The target is a CMP/dCMP-type deaminase domain-containing protein from Rhodobacterales.

Target sequence: MKTPPNLENLDVESLLRRTFELAQSARSKGNHPFGALLCDFDGNIALEIENTVGDLNDSTCHAEQNLMSAASRKFTREELAELVMVTSTEPCAMCAGATFWVGVRAVVYGLSELALVEMCTSEASPHPEVLNLPCRRVFESSPNHPTVVIGPLLEDEARKPHEGFWTAGY

Starting minibinder: QWWLELTVDELEAMSLEEKEAIIRQAFADLGYSEEEAEEIVNELRIFKTPRVRAQLVSENLRYWAALRELERAQQ

Predicted complex (target, then binder):
């Protein structure tokens, strides 16, 4: 897609901050600190979702994966093409693949996967396991795919739900 | 790299065209293609708020520099 969506009415910073709250909520429940939401081009929120890896003992239940699964069951393809995913952290390659098939118009993310890997790296875990494939490149694998990527944005704030979570060995 | 030292406040004061030129220069310096630079330039054009544009420039420059460094270390 060559023409960007018209998102001038979208308050991306407020929406990202909401996903950081969802990430903190997930953490407080024993899940990984990730949150995501789906909204229209004016920022009206249709769905909010959290990581549930801990709740379900399911390593695939990332916030974005949960959101894309729920959205695909609730909305038509035409409706999804007029919606935006806003997520606390750059979708990993698995979640980017799910997002690709769902076909939302845009993805807005806060914390980059590179920054997350830095936070997960310590003397005790010097080589954290990561797919190391930017979500932009997943979408680019299909030329003219309509989903655009916006981010990283607000990374300093996006880091806060993760502080103390990964390197403490918990 | 001089462009990593630009603050969000300095970037906010620049025109869109100046921000676009910085992205293109940084991508050229890092060895990314013109097409890759244009994707980020197009991202800036989605929003009209100078602060959001400045933040996107600053955070994208850090991201792509870090990614290139990682890629070179793996060679």
């Amino acid at each position: 897609m060559k023409t960007p969506p018209n998102l001038e009415n979208l308050d991306v910073e407020s929406l990202l901050r909401r996903t950081f709250e969802l990430a903190q909520s997930a953490r407080s429940k024993g899940n990984h600190p990730f949150g995501a939401l789906l909204c229209d081009f004016d920022g009206n929120i249709a769905l909010e979702i959290e990581n549930t890896v801990g709740d379900l003992n399911d390593s695939t239940c990332h916030a974005e994966q949960n959101l894309m699964s729920a959205a695909s069951r609730k909305f038509t393809r035409e409706e999804l093409a007029e919606l935006v995913m806003v997520t606390s952290t750059e979708p990993c390659a698995m979640c980017a693949g799910a997002t690709f098939w769902v076909g939302v118009r845009a993805v807005v993310y806060g914390l980059s996967e590179l920054a997350l890997v830095e936070m997960c790296t310590s003397e005790a875990s010097p080589h954290p396991e990561v797919l190391n494939l930017p979500c932009r490149r997943v979408f680019e694998s299909s030329p003219n795919h309509p989903t655009v990527v916006i981010g990283p944005l607000l990374e300093d704030e996006a880091r806060k739900p993760h502080e103390g979570f990964w390197t403490a060995g918990y | 790299q001089w462009w990593l030292e630009l603050t969000v406040d300095e970037l906010e004061a620049m025109s869109l065209e100046e921000k676009e030129a910085i992205i293109r220069q940084a991508f050229a310096d890092l060895g990314y293609s013109e097409e890759e630079a244009e994707e980020i330039v197009n991202e800036l054009r989605i929003f009209k708020t100078p602060r959001v544009r400045a933040q996107l420039v600053s955070e994208n420059l850090r991201y792509w520099a870090a990614l290139r460094e990682l890629e070179r270390a793996q060679q």

All structures and effects described here were computed, and none was measured in an experiment.

The first mutant combined E39G and E71L. Binder E39 sat near the like charge of target E140, and binder E71 formed a salt bridge with target R137. It ranked lower than the starting design, which remained the reference. Neither new residue kept a steady contact. Losing the bridge may have outweighed any relief from repulsion, and glycine can also weaken a helix.

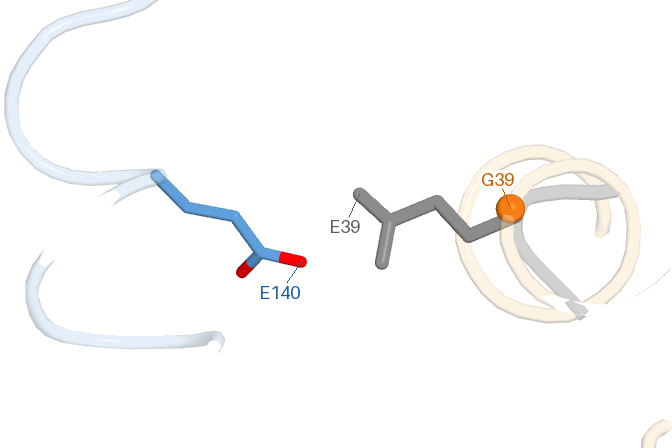
E39G near target E140, with the old side chain in gray, the new one in orange and target residues in blue. In every panel, a dashed line is a polar contact in that particular model; the discussion ignores those that don't recur across predictions.

Next came L56F and A66T, where the binder's leucine rested against target L153 and its alanine grazed target L114. Predicted binding was much weaker. Both replacements contacted those same leucines, but binder E43 lost its hydrogen bond to the backbone of target G151. The added bulk may have shifted the fit, though neither mutation was tested alone.

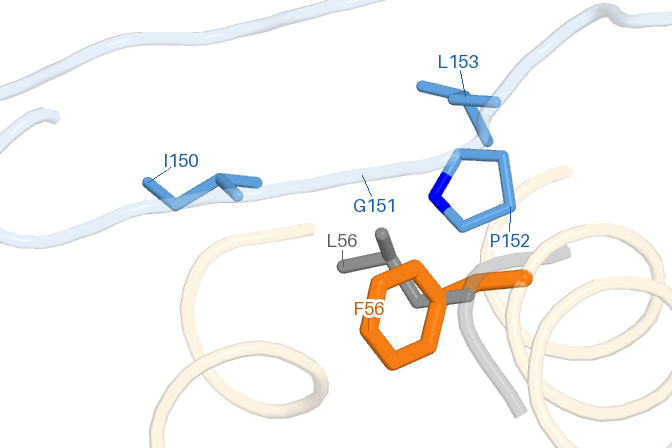
L56F beside target I150, G151, P152 and L153.

E39K was then paired with E59F. Binder E39 lay near target E140, while E59 lay along target P152, L153 and E155 and hydrogen-bonded to the backbone from L153 to E155. This mutant ranked far lower. It could not be placed reliably on the target, so its contacts are unknown, but a phenylalanine side chain cannot make those hydrogen bonds.

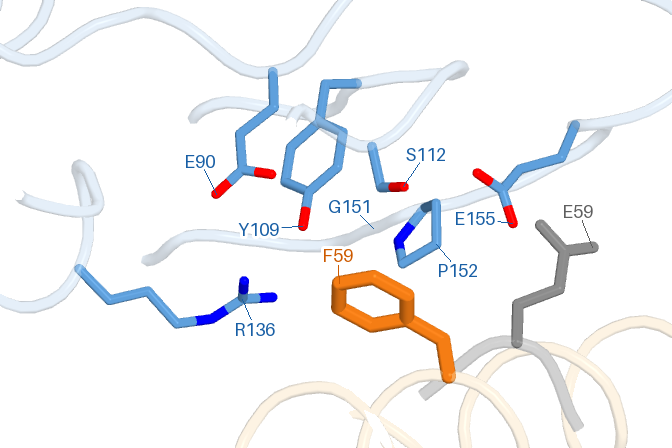
E59F with surrounding target residues, including G151, P152 and E155.

E43N replaced a binder glutamate that bridged to target R136, touched I150 and hydrogen-bonded to the G151 backbone. It was predicted to stabilize the complex and became the reference. N43 bonded to the backbone of target V149 instead, and binder Y63 gained a hydrogen bond to target E90. The short amide may have suited this exposed strand and let the binder settle better, even at the cost of a salt bridge.

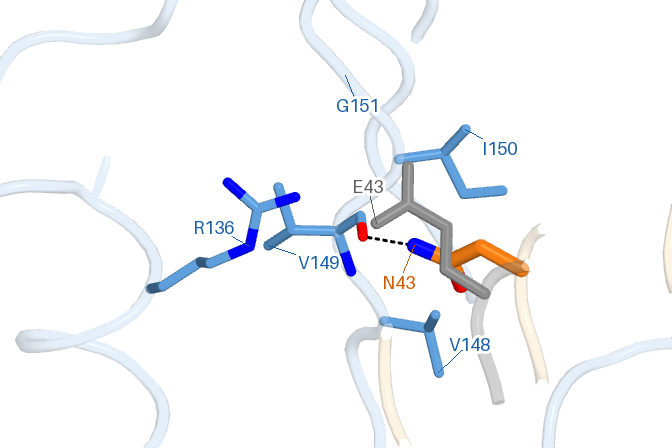
E43N beside target R136 and V148 through G151.

W64F changed a binder tryptophan that lay against target R136. The ranking was essentially unchanged, and the reference was kept. Phenylalanine covered the same arginine, suggesting that the smaller ring was enough.

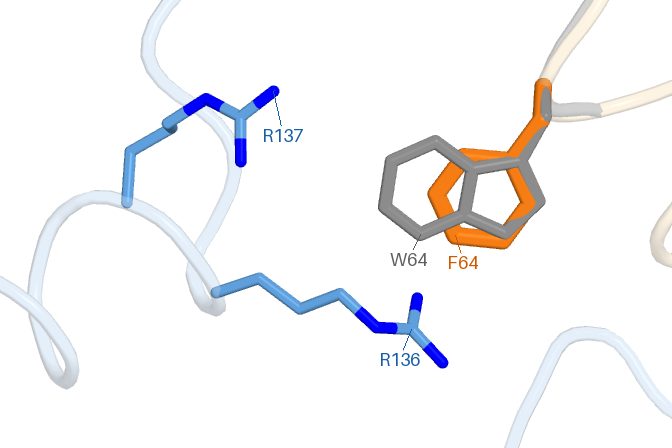
W64F next to target R136 and R137.

W64F was tried again with L70R, at a binder leucine that only brushed target L114 and N132. Predicted binding was stronger, and both mutations entered the reference. F64 stayed on target R136, while R70 reached L114 and N132 and hydrogen-bonded to the latter. Since W64F alone had been neutral, the gain probably came from arginine's long stem and polar tip.

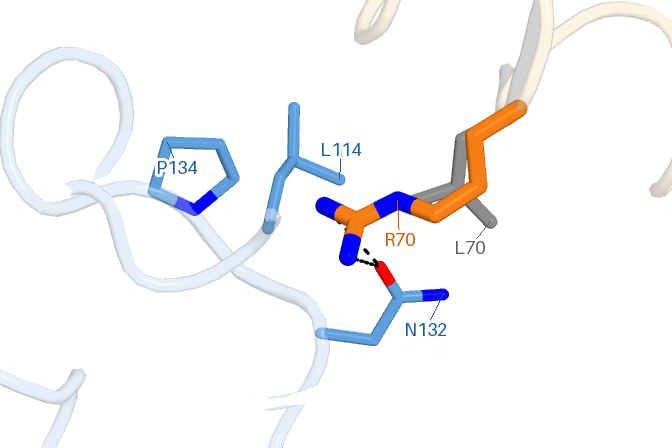
L70R with target L114, N132 and P134.

I46N altered a binder isoleucine nestled among target P4, L7 and I150. The mutation was predicted to diminish binding. Of those partners, asparagine kept only L7, so a polar group seemed a poorer match for the hydrophobic patch in this background.

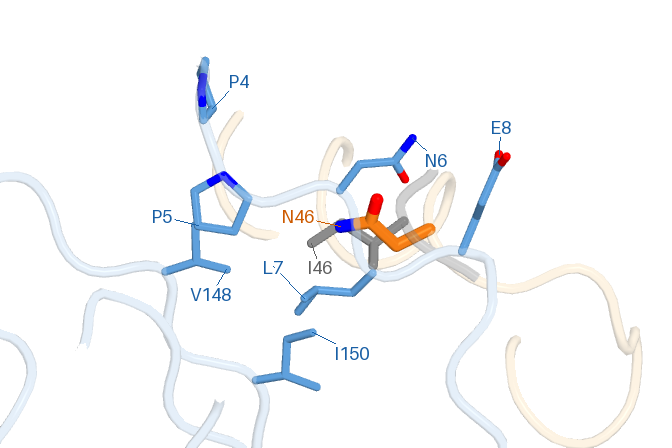
I46N among target residues including P4, L7 and I150.

In Y63Q, the original binder tyrosine hydrogen-bonded to target E90 and also lay against S112, L114 and P152. The predicted loss of binding was large. Glutamine preserved the E90 bond and the P152 contact but left S112 and L114. The ring's broad packing surface therefore appeared to matter beyond the hydrogen bond.

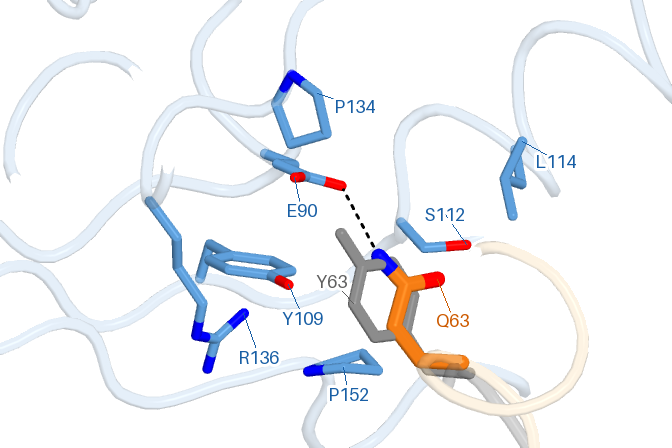
Y63Q with target residues including E90, S112, L114 and P152.

The following mutant carried E59Q and L67R. Binder E59 held the backbone of target L153 to E155, and binder L67 touched target P134. The pair ranked lower. R67 gained a salt bridge to target E90 and a hydrogen bond to N132, but Q59 lost the backbone bonds. That loss may have been the cost, although crowding by arginine could not be excluded.

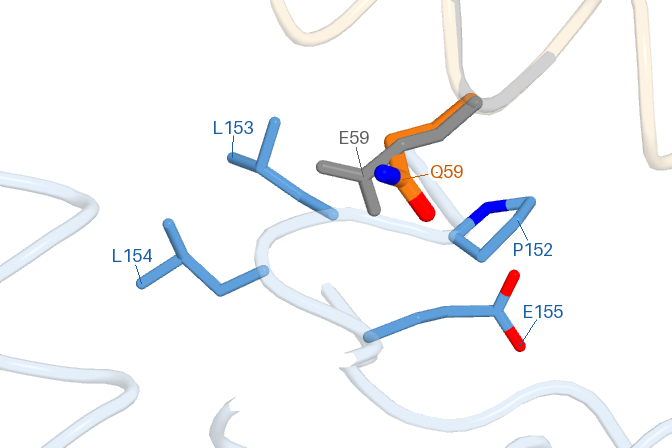
E59Q along target P152 through E155.

I40E and E59Y were introduced together, at a binder isoleucine that scarcely reached target R136 and the glutamate bound to the L153 to E155 backbone. They were predicted to destabilize the complex. E40 bridged to target R136, and Y59 lay along the loop but bonded only to the E155 backbone. Again, a new salt bridge apparently failed to compensate for a looser hold on this loop.

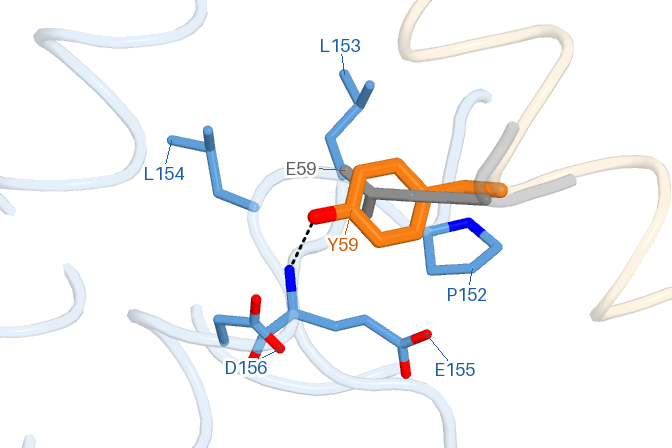
E59Y along target P152 through D156.

F47L and V52L changed neighboring hydrophobic contacts: binder F47 touched target L7, V12 and I150, and binder V52 touched V12 and E13. The mutant ranked higher, and both mutations were carried forward. L47 now met target V12 and L153, L52 met L153 and L154, and binder K48 bonded to the backbone of target E8. The leucines probably fitted well around L153, but their separate contributions were not resolved.

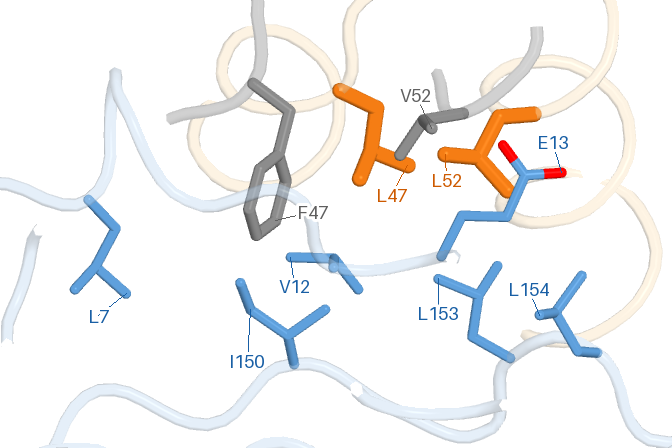
F47L and V52L with target L7, V12, E13, I150, L153 and L154.

E39A removed a binder glutamate that by now bridged to target R136 while remaining close to E140. Predicted binding hardly moved, so the reference stood. Alanine made no lasting contact, and the lost attraction and repulsion may have roughly cancelled.

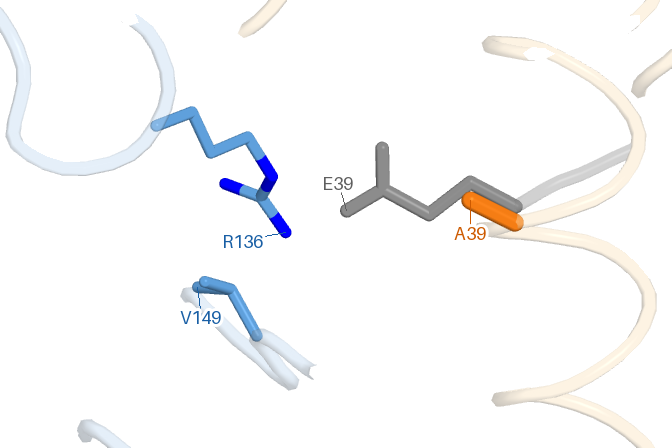
E39A near target R136 and V149.

I46N returned alongside Q74T. Binder I46 now touched target L7 and I150, and Q74 was at the fringe of target N132. The mutant ranked about level with the reference and was not adopted. N46 contacted target L7 and E8, while T74 had no steady partner. I46 had already lost target P4 and perhaps had less to give up, though Q74T could also have offset a penalty.

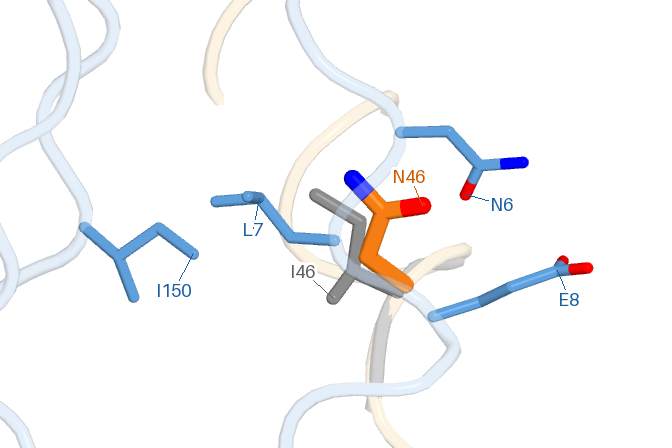
I46N beside target N6, L7, E8 and I150.

E59Y was next combined with Y63Q, replacing the binder glutamate bonded to the backbone of target L154 and E155 and the tyrosine spanning target E90, S112, L114 and P152. Predicted binding fell sharply. Y59 made no backbone bonds, and Q63 again left S112 and L114, despite bonding to target E90 and Y109. This agreed with the large penalty for Y63Q alone.

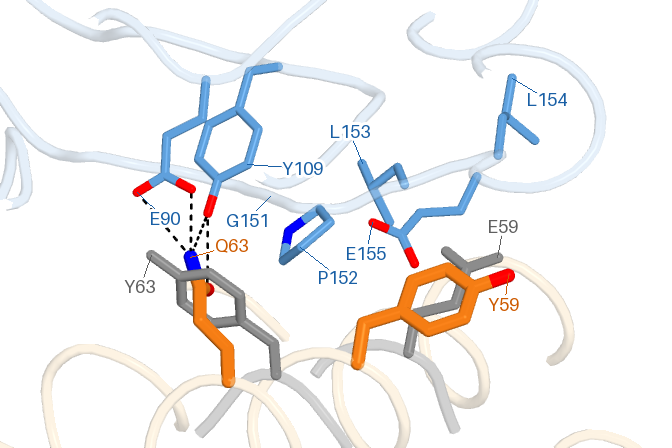
E59Y and Y63Q with target E90, Y109 and G151 through E155.

Another mutant joined E39R to R70L. Binder E39 sat between target R136 and E140, and R70 contacted target L114 and N132. There was no appreciable change in rank, and the reference stayed. R39 formed a salt bridge with target E140, while L70 made only glancing contact. The bridge may have balanced the loss, or R70 may have mattered less in this background.

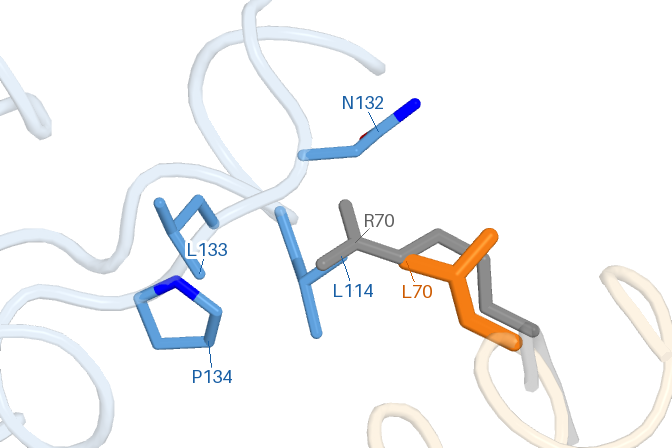
R70L near target L114 and N132 through P134.

R70L was also tested with Q55W, so the binder arginine on target L114 and N132 changed along with a glutamine that skimmed target L153 and L154. This combination was predicted to diminish binding. W55 reached target E13 and L154, but L70 again had little contact, and binder L47 and L52 lost target L153 and L154, respectively. Tryptophan may have disturbed that cluster, with the missing arginine possibly contributing.

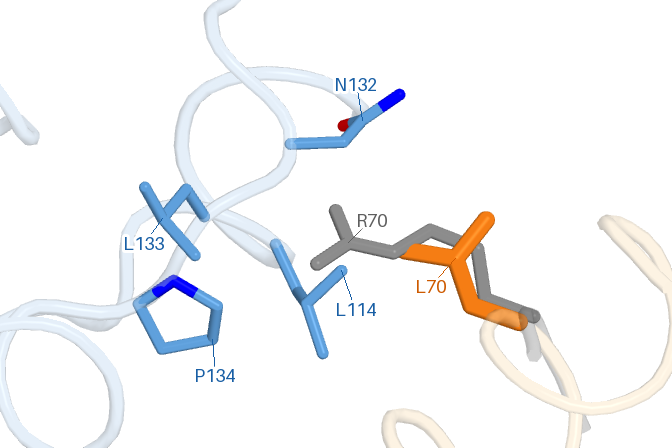
R70L beside target L114, N132, L133 and P134.

N43Q and E59Q changed the binder asparagine bonded to the backbone of target V149 and the glutamate bonded to that of L154 and E155. The mutant ranked far below the reference. Both glutamines kept those bonds, so their own contacts explained little. Binder E39, I46 and L47 lost target R136, I150 and L153, respectively, hinting that side-chain length at 43 or charge at 59 affected the wider fit.

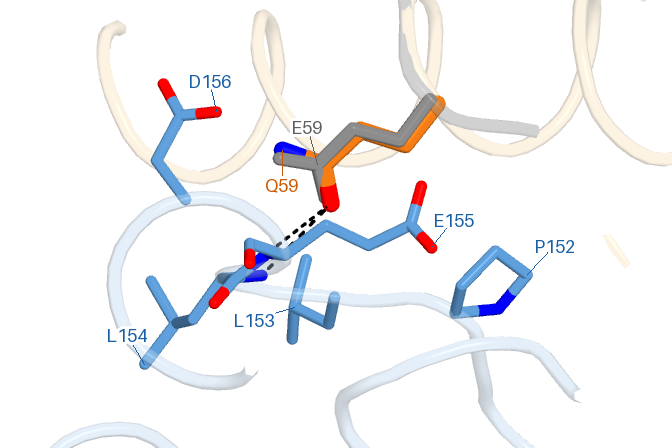
E59Q beside target P152 through D156.

The best design carried E43N, F47L, V52L, W64F and L70R. It ranked far higher than the start, and its interface was predicted with confidence.

Final minibinder: QWWLELTVDELEAMSLEEKEAIIRQAFADLGYSEEEAEEIVNNLRILKTPRLRAQLVSENLRYFAALRERERAQQ

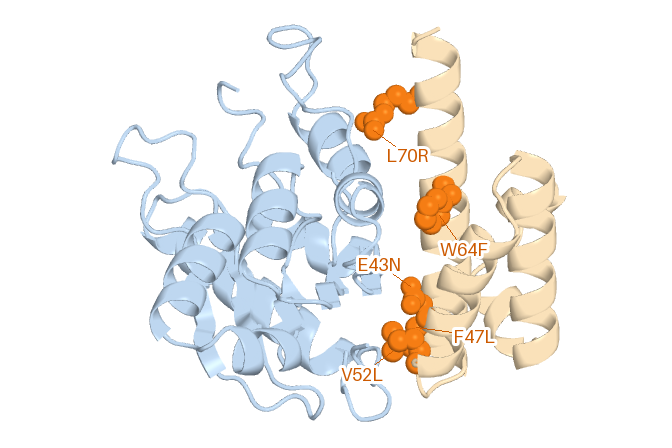
The final complex, with the target in pale blue, the binder in pale orange and side chains that differ from the start as orange spheres.

Overall, the predictions favored a binder that combined hydrophobic packing with hydrogen bonds to the target's exposed backbone. Tyrosine at binder position 63, spanning target E90, S112, L114 and P152, had the clearest support. Asparagine suited position 43, against the V149 backbone. Glutamate was preferred at 59, on the L154 and E155 backbone: every mutant replacing it ranked lower, although each carried another mutation. Leucines at binder 47, 52 and 56 gathered around target L153, and isoleucine was the safer choice at 46, against L7 and I150.

Toward the edge, either tryptophan or phenylalanine served at binder 64 on target R136. Arginine at 70 probably helped through N132, glutamate at 71 seemed worth keeping opposite R137, and position 39 was fairly tolerant. The predictions argued against giving up the ring at 63, and more tentatively against large aromatics at 55 and 56 or trading the backbone bonds of E59 for salt bridges elsewhere.